The target is a eukaryotic glutathione peroxidase.

Target sequence: MVFAYTMASQSKTSVHDFVVKDARGNDVDLSSYKGKVLLIVNVASQCGLTNSNYTELAKLYEKHKDQGLEILAFPCNQFGGQEPGTNEQIVEFACTRFKAEYPIFDKVDVNGNKAAPLYKFLKSCKGGLFGDSIKWNFSKFLVDKNGNVVDRYAPTTSPLSIEKDIKKLLDQD

Starting binder sequence: QSEEELEKIMKEYKEIMAIELKKKGIDPDSEKFDKIFNIFYKLVRAEGLKGEKEINQFYLEYAKDQ

Predicted starting complex, target first:
């Protein structure tokens, strides 16, 4: 009774509490990212924002990966059907065209009943300008070293414009 | 030309959006409203949408809550 009650009263309070699937279907426990600043982005290969975002994400990662930045990319086909490929096709596209050396995970839903639990959590932590739903490809969430969701950025916010916020978190503790 | 036509369509959607967001407590003269509309406009341009029908379909998805 007490053990079951204690388990039931606990809620997820950190990105580190989640398990996601990588592109090959293997479990990845996000607690492995403790101590890293995370930029979590829903991505698509056929969006008008694709080239600029992937280009800038690569630049941002190259500059800050050795200081503890990690980028977690989640393909999503919910916006205009602009990510129709398999995980393998998606990874090959991002890696060969844009030097995406950061992890690209299994394709997920980010809105609706079937939204990935991580995205339900992210949205509960930081709402959008009007409503919590993800509005398009390349929405971004910024997560500190302790797994706290610190900020959320619209699809049209460029990755490089987030750099000063990333550096602030990298310099903490 | 095509840019001029897009601006006319987007002006109409700015007025529609102003009415709809005012119902949700967002002042049409506010910086918050301007940000919401500017994101919509930038997305329309990034996706290369030019016709009123396709922009309307996009607006309905963009403005959808949940």
């Amino acid at each position: 009774m007490v053990f079951a009650y204690t388990m039931a009263s606990q809620s997820k309070t950190s990105v580190h509490d989640f398990v996601v699937k990588d592109a090959r279907g293997n479990d990845v426990d996000l607690s492995s990212y403790k101590g890293k600043v995370l930029l979590i982005v829903n991505v698509a290969s056929q969006c008008g924002l694709t080239n600029s975002n992937y280009t800038e994400l690569a630049k941002l990662y190259e500059k800050h990966k050795d200081q503890g930045l990690e980028i977690l990319a989640f393909p999503c086909n919910q916006f205009g059907g602009q990510e129709p490929g398999t995980n393998e096709q998606i990874v090959e596209f991002a890696c060969t065209r844009f030097k995406a050396e950061y992890p690209i995970f299994d394709k997920v839903d980010v809105n609706g009943n079937k939204a990935a639990p991580l995205y339900k959590f992210l949205k509960s932590c930081k709402g959008g300008l009007f409503g919590d739903s993800i509005k398009w490809n390349f929405s971004k969430f910024l997560v500190d070293k302790n797994g706290n969701v610190v900020d959320r950025y619209a699809p049209t916010t460029s990755p490089l414009s987030i750099e000063k916020d990333i550096k602030k978190l990298l310099d903490q503790d | 030309q095509s840019e001029e036509e897009l601006e006319k369509i987007m002006k109409e959607y700015k007025e529609i959006m102003a009415i709809e967001l005012k119902k949700k407590g967002i002042d049409p003269d506010s910086e918050k409203f301007d940000k919401i509309f500017n994101i919509f406009y930038k997305l329309v341009r990034a996706e290369g949408l030019k016709g009123e029908k396709e922009i309307n379909q996009f607006y309905l998805e963009y403005a959808k809550d949940q």

Nothing here is measured in a laboratory: all structures and effects on binding are computed.

What does Q66D, at the binder's C-terminus, do?

It is predicted to be deleterious, so the starting design remains the reference, the best design so far. Binder Q66 only grazes target S133, and with aspartate there the binder cannot be placed reliably on the target. So faint a contact does not explain the loss.

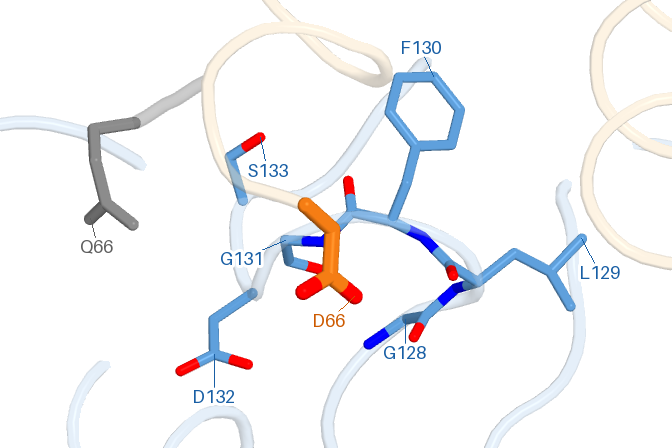
Q66D overlaid on the reference pose near target L129, F130 and S133, with the old side chain in gray, the new one in orange and target residues in blue. In every panel, a dashed line is a polar contact in that particular model; only those that persist from model to model count as bonds in the text.

What about E47L, in the binder's second helix?

This candidate underperforms badly in silico. Binder E47 hydrogen-bonds to the backbone of target G48 and to target Q82 and W136, and also lies against that tryptophan. Leucine's side chain cannot make hydrogen bonds, which is probably why no dependable binding mode emerges.

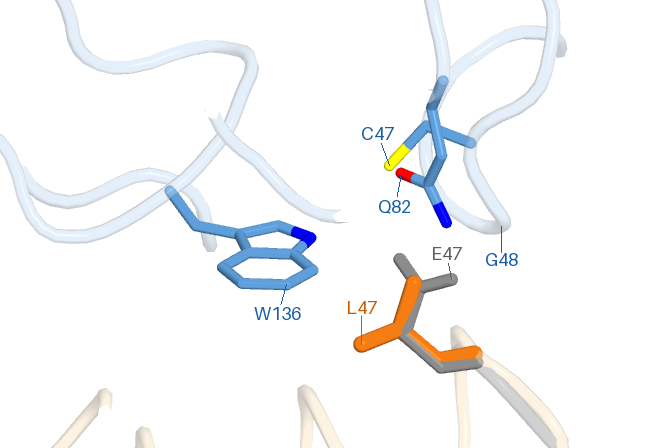
E47L overlaid on the reference pose, with target C47, G48, Q82 and W136.

How does the binder fare with A46T and E47L together?

The pair is predicted to be very harmful, and the binder's position becomes uncertain. Binder A46 rests against target L49, where threonine would add a branched, partly polar side chain. Since E47L is very damaging alone, all that can be said of A46T is that it brings no rescue.

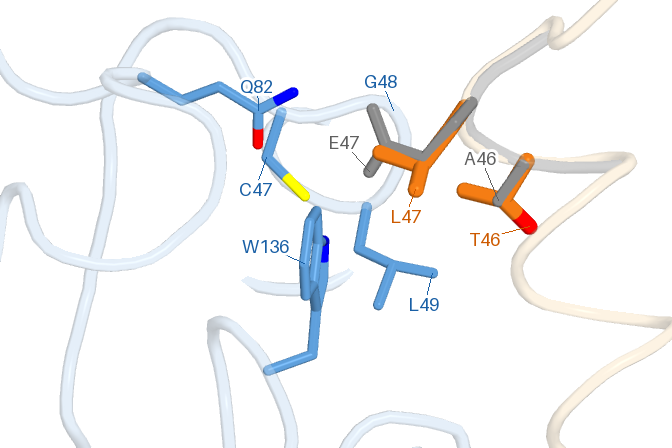
A46T and E47L overlaid on the reference pose, near target G48, L49, Q82 and W136.

What happens when D65K reverses a charge in the binder's tail?

The mutation is predicted to be deleterious. Binder D65 only skims target F130 and G131, and the lysine variant has no trustworthy pose. The charge reversal may matter, but these marginal contacts do not show how.

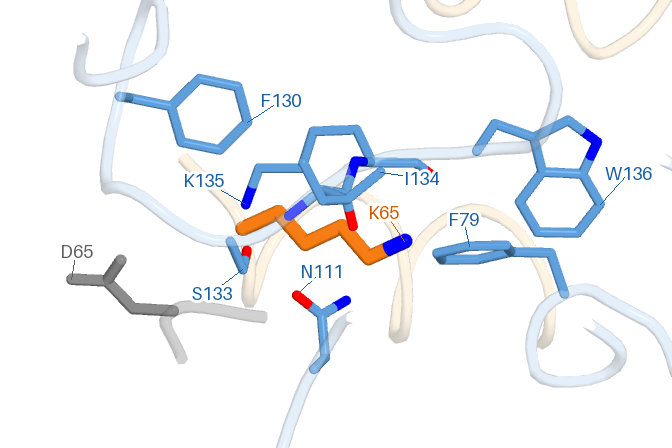
D65K overlaid on the reference pose, near target F130, S133 and K135.

What comes of pairing K35D with L43F in the second helix?

The candidate underperforms in silico and is set aside. Binder K35 hardly reaches target L129, while binder L43 nestles against target W136 and T156. Phenylalanine may be too bulky there, but the new complex is uncertain and neither mutation is tested alone.

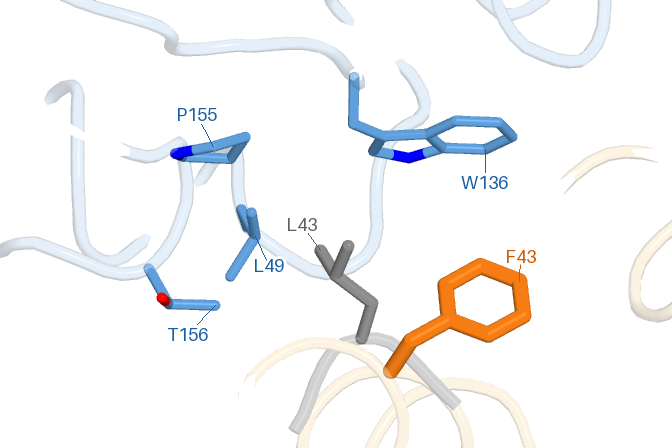
L43F overlaid on the reference pose, with target L49, W136, P155 and T156.

How does I39E, in the same helix, compare?

It is predicted to be beneficial, and this candidate becomes the reference. Binder I39 leans on target A154. Glutamate keeps that contact, reaches target L129 and T156, and hydrogen-bonds to both the backbone and side chain of T156. The site seems to reward a carbon stem with a polar tip, able to use partners that isoleucine cannot. Elsewhere, binder L21 now meets target F130, while binder K32 loses its hydrogen bond to the backbone of target L129.

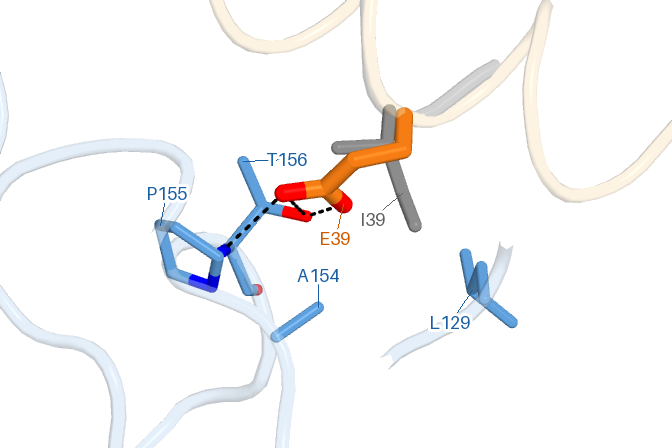
I39E with target L129, A154, P155 and T156.

With E39 carried forward, what do E47A and E61K do?

Together they are predicted to be strongly deleterious, leaving no reliable pose. Alanine at binder position 47 cannot supply the hydrogen bonds to target G48, Q82 and W136. Binder E61, in the third helix, touches target W136 and in this reference hydrogen-bonds to the backbone of target G80. Either mutation could account for the loss.

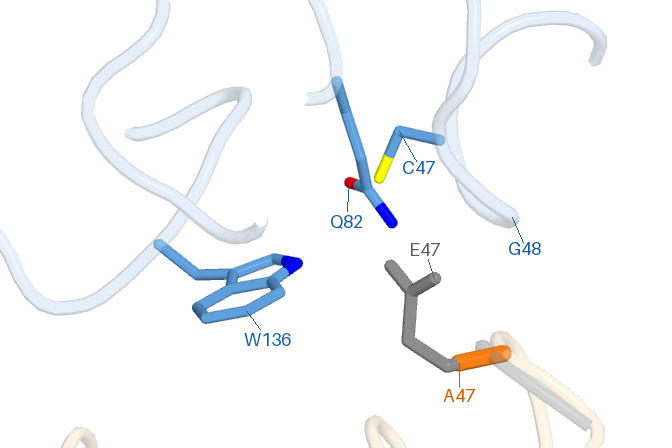
E47A overlaid on the reference pose, with target C47, G48, Q82 and W136.

What if E39Y and E61W swap binder glutamates for aromatic residues?

In silico, the result underperforms by a wide margin. The mutations remove the carboxylates at positions that hydrogen-bond to target T156 and G80, respectively, and the binder no longer settles convincingly. Lost bonds and crowding by the large rings are both plausible causes, and the mutations' shares cannot be separated.

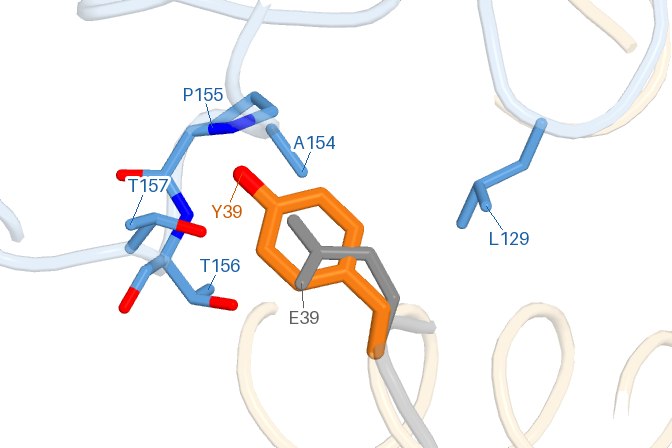
E39Y overlaid on the reference pose, near target L129, A154 and T156.

What is the effect of A63M, in the third helix?

It is predicted to be neutral and is not kept. Binder A63 scarcely reaches target F130, whereas the longer methionine lies against its ring. The pairing is chemically reasonable, but in this background the added contact brings no clear advantage.

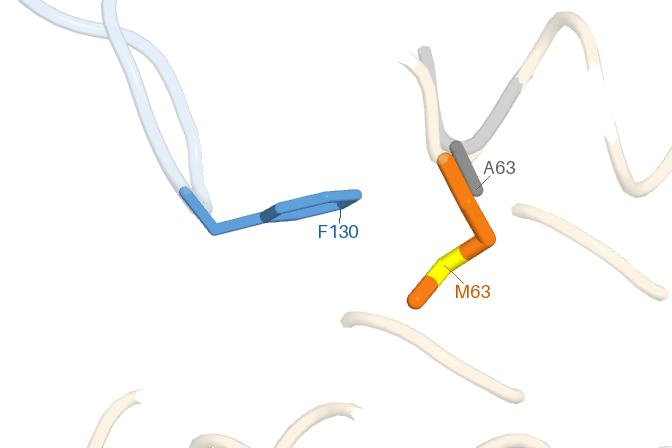
A63M beside target F130.

How does E47D, which keeps the charge but shortens the side chain, fare?

It is predicted to be very harmful, and the binder's placement is again in doubt. Aspartate is one methylene shorter than glutamate, so it may be unable to span target G48, Q82 and W136. Taken with the leucine result, this suggests that the position needs both the polar tip and the reach.

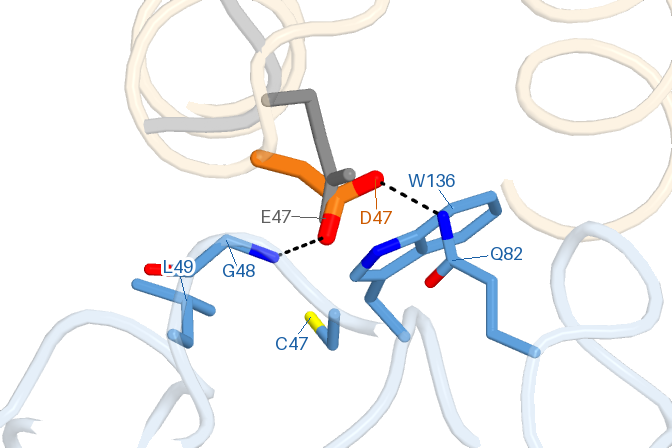
E47D with target C47, G48, L49, Q82 and W136.

What does F58N do in the third helix?

This mutation underperforms severely in silico. Binder F58 sits against target W136, one aromatic side chain on another. Asparagine is small and polar, so it probably cannot cover the tryptophan in the same way, and no well-defined complex results.

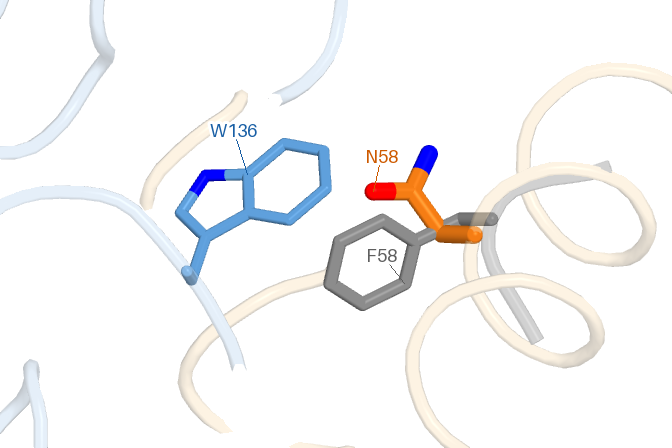
F58N overlaid on the reference pose, beside target W136.

What follows from combining K32Q and Q66D?

The pair outperforms the reference in silico, and both mutations are carried forward. In the second helix, binder K32 only brushes target L129, whereas glutamine hydrogen-bonds to its backbone. In the tail, binder Q66 touches target N111. Aspartate retains that contact, adds target S133, hydrogen-bonds to the backbone of target G112 and forms a salt bridge with target K123, which uncharged glutamine cannot do.

Q66D alone is predicted to be harmful in the starting design, so its effect may depend on E39 or Q32. Without a test of K32Q alone, the credit belongs to the pair.

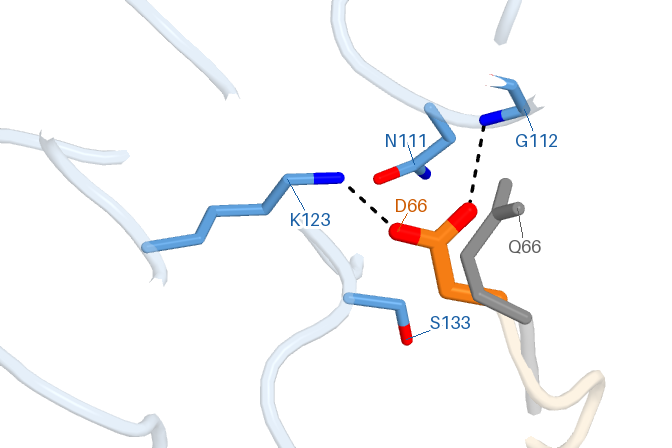
Q66D with target N111, G112, K123 and S133.

How does this reference respond to A46Q?

The mutation is predicted to be strongly deleterious. Glutamine still touches target L49, as alanine does, and binder A63 gains a contact with target F130. However, binder Q32 loses its hydrogen bond to target L129, and binder E39 loses touch with that leucine too. The larger side chain may nudge the second helix out of position.

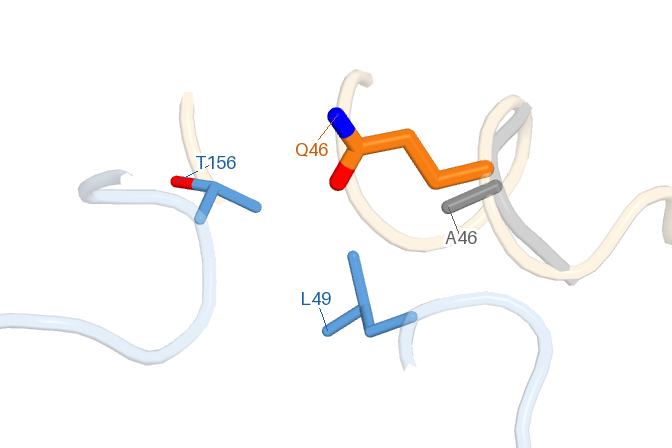
A46Q with target L49 and T156.

What does E61K do on its own?

It underperforms heavily in silico. Binder E61 lies against target W136 in this reference, while lysine makes no lasting contact with the target. A positive charge may be unwelcome here, although the lost contact alone hardly explains so large an effect.

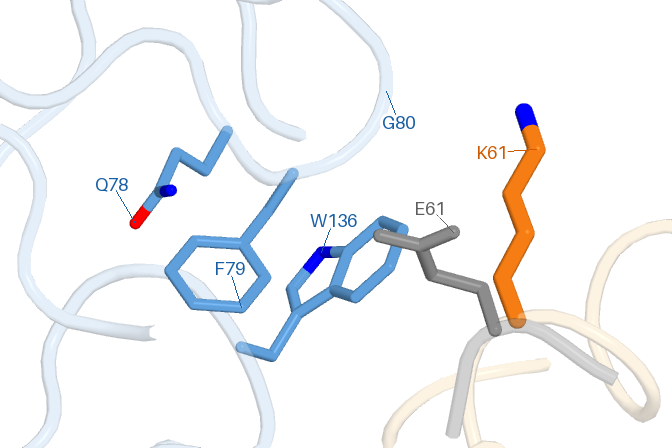
E61K with target Q78, F79, G80 and W136.

And E39A, in the second helix?

This one is predicted to be very harmful. Alanine gives up glutamate's hydrogen bonds to target T156 and its contacts with target L129, A154 and T156, and the binder adopts a different pose. That suggests E39 helps fix the orientation of the whole binder.

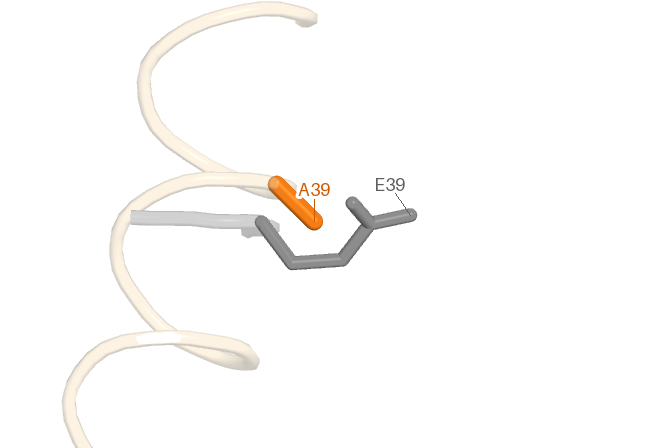
E39A, with the reference binder overlaid on the new pose and no target residue near enough to draw.

How does N56H, in the third helix, turn out?

It is predicted to be harmless but no help, so the reference stands. Neither asparagine nor histidine at this binder position holds a contact with the target, which fits the lack of effect.

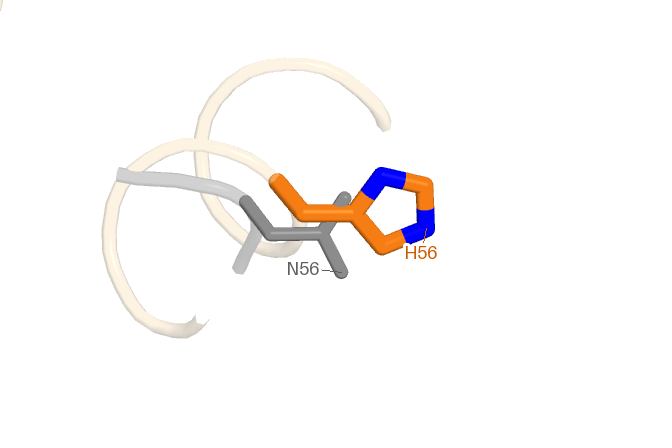
N56H, with no target residue near enough to draw.

What does A63M do now that Q32 and D66 are present?

Here it is predicted to be helpful, and it joins the reference. Binder A63 has no persistent target contact, while methionine lays its flexible, nonpolar side chain against target F130. The same contact brings no clear gain before K32Q and Q66D, so those mutations may hold this end of the binder where methionine can contribute.

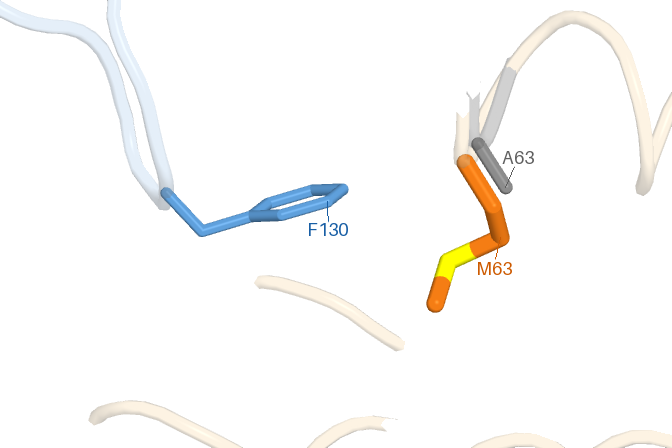
A63M beside target F130.

What happens with I36F and E47L together?

The candidate greatly underperforms in silico and is dropped. Binder F36 keeps isoleucine's contacts with target L129 and F130 and adds target K135. Binder L47 still touches target W136, but the hydrogen bonds of E47 are gone. Around target F130, binder I26 and Q32 gain contact as Y62 and M63 lose it, and binder E39 parts from target L129. Judging by its earlier result, E47L could explain the loss, leaving the effect of I36F unknown.

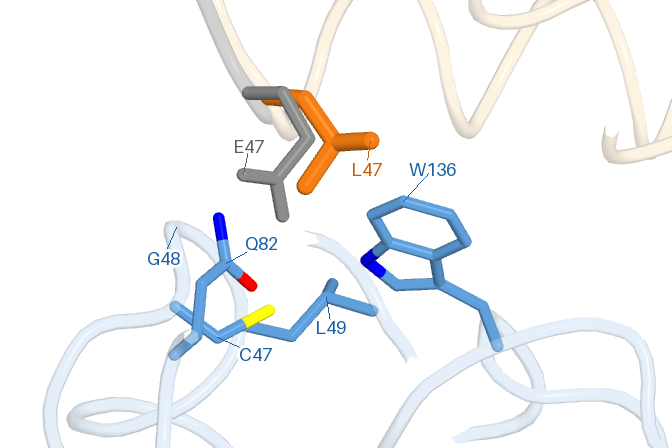
E47L with target C47, G48, L49, Q82 and W136.

Which design ranks highest overall?

It is the one carrying K32Q, I39E, A63M and Q66D, which far outperforms the starting design in silico and has a confidently predicted interface.

Final binder sequence: QSEEELEKIMKEYKEIMAIELKKKGIDPDSEQFDKIFNEFYKLVRAEGLKGEKEINQFYLEYMKDD

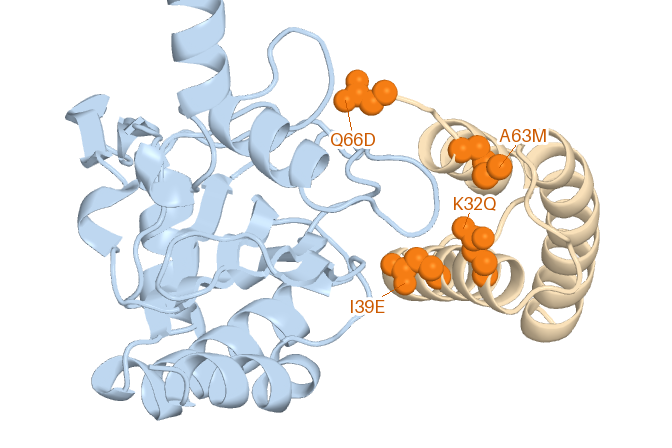
The whole final complex, with the target in pale blue, the binder in pale orange and the side chains changed by K32Q, I39E, A63M and Q66D as orange spheres.

What does this target want from a binder?

The predictions favor glutamate at binder positions 47 and 39, the first hydrogen-bonding to target G48, Q82 and W136, the second to target T156. They also favor hydrophobic cover for the target's aromatic residues: binder L43 and F58 on target W136, and binder L21, I36, Y62 and M63 on target F130. Binder Q32 and D66 are favored as a pair, with the amide bonding to the backbone of target L129 and the acid meeting target K123. The predicted benefit of M63 appears only once that pair is present.

The predictions argue against shortening E47 or making it nonpolar, trimming E39 to alanine, and exchanging the ring of F58 for a small polar group. They prefer alanine to the larger glutamine at binder position 46, and acidic residues to lysine at binder positions 61 and 65.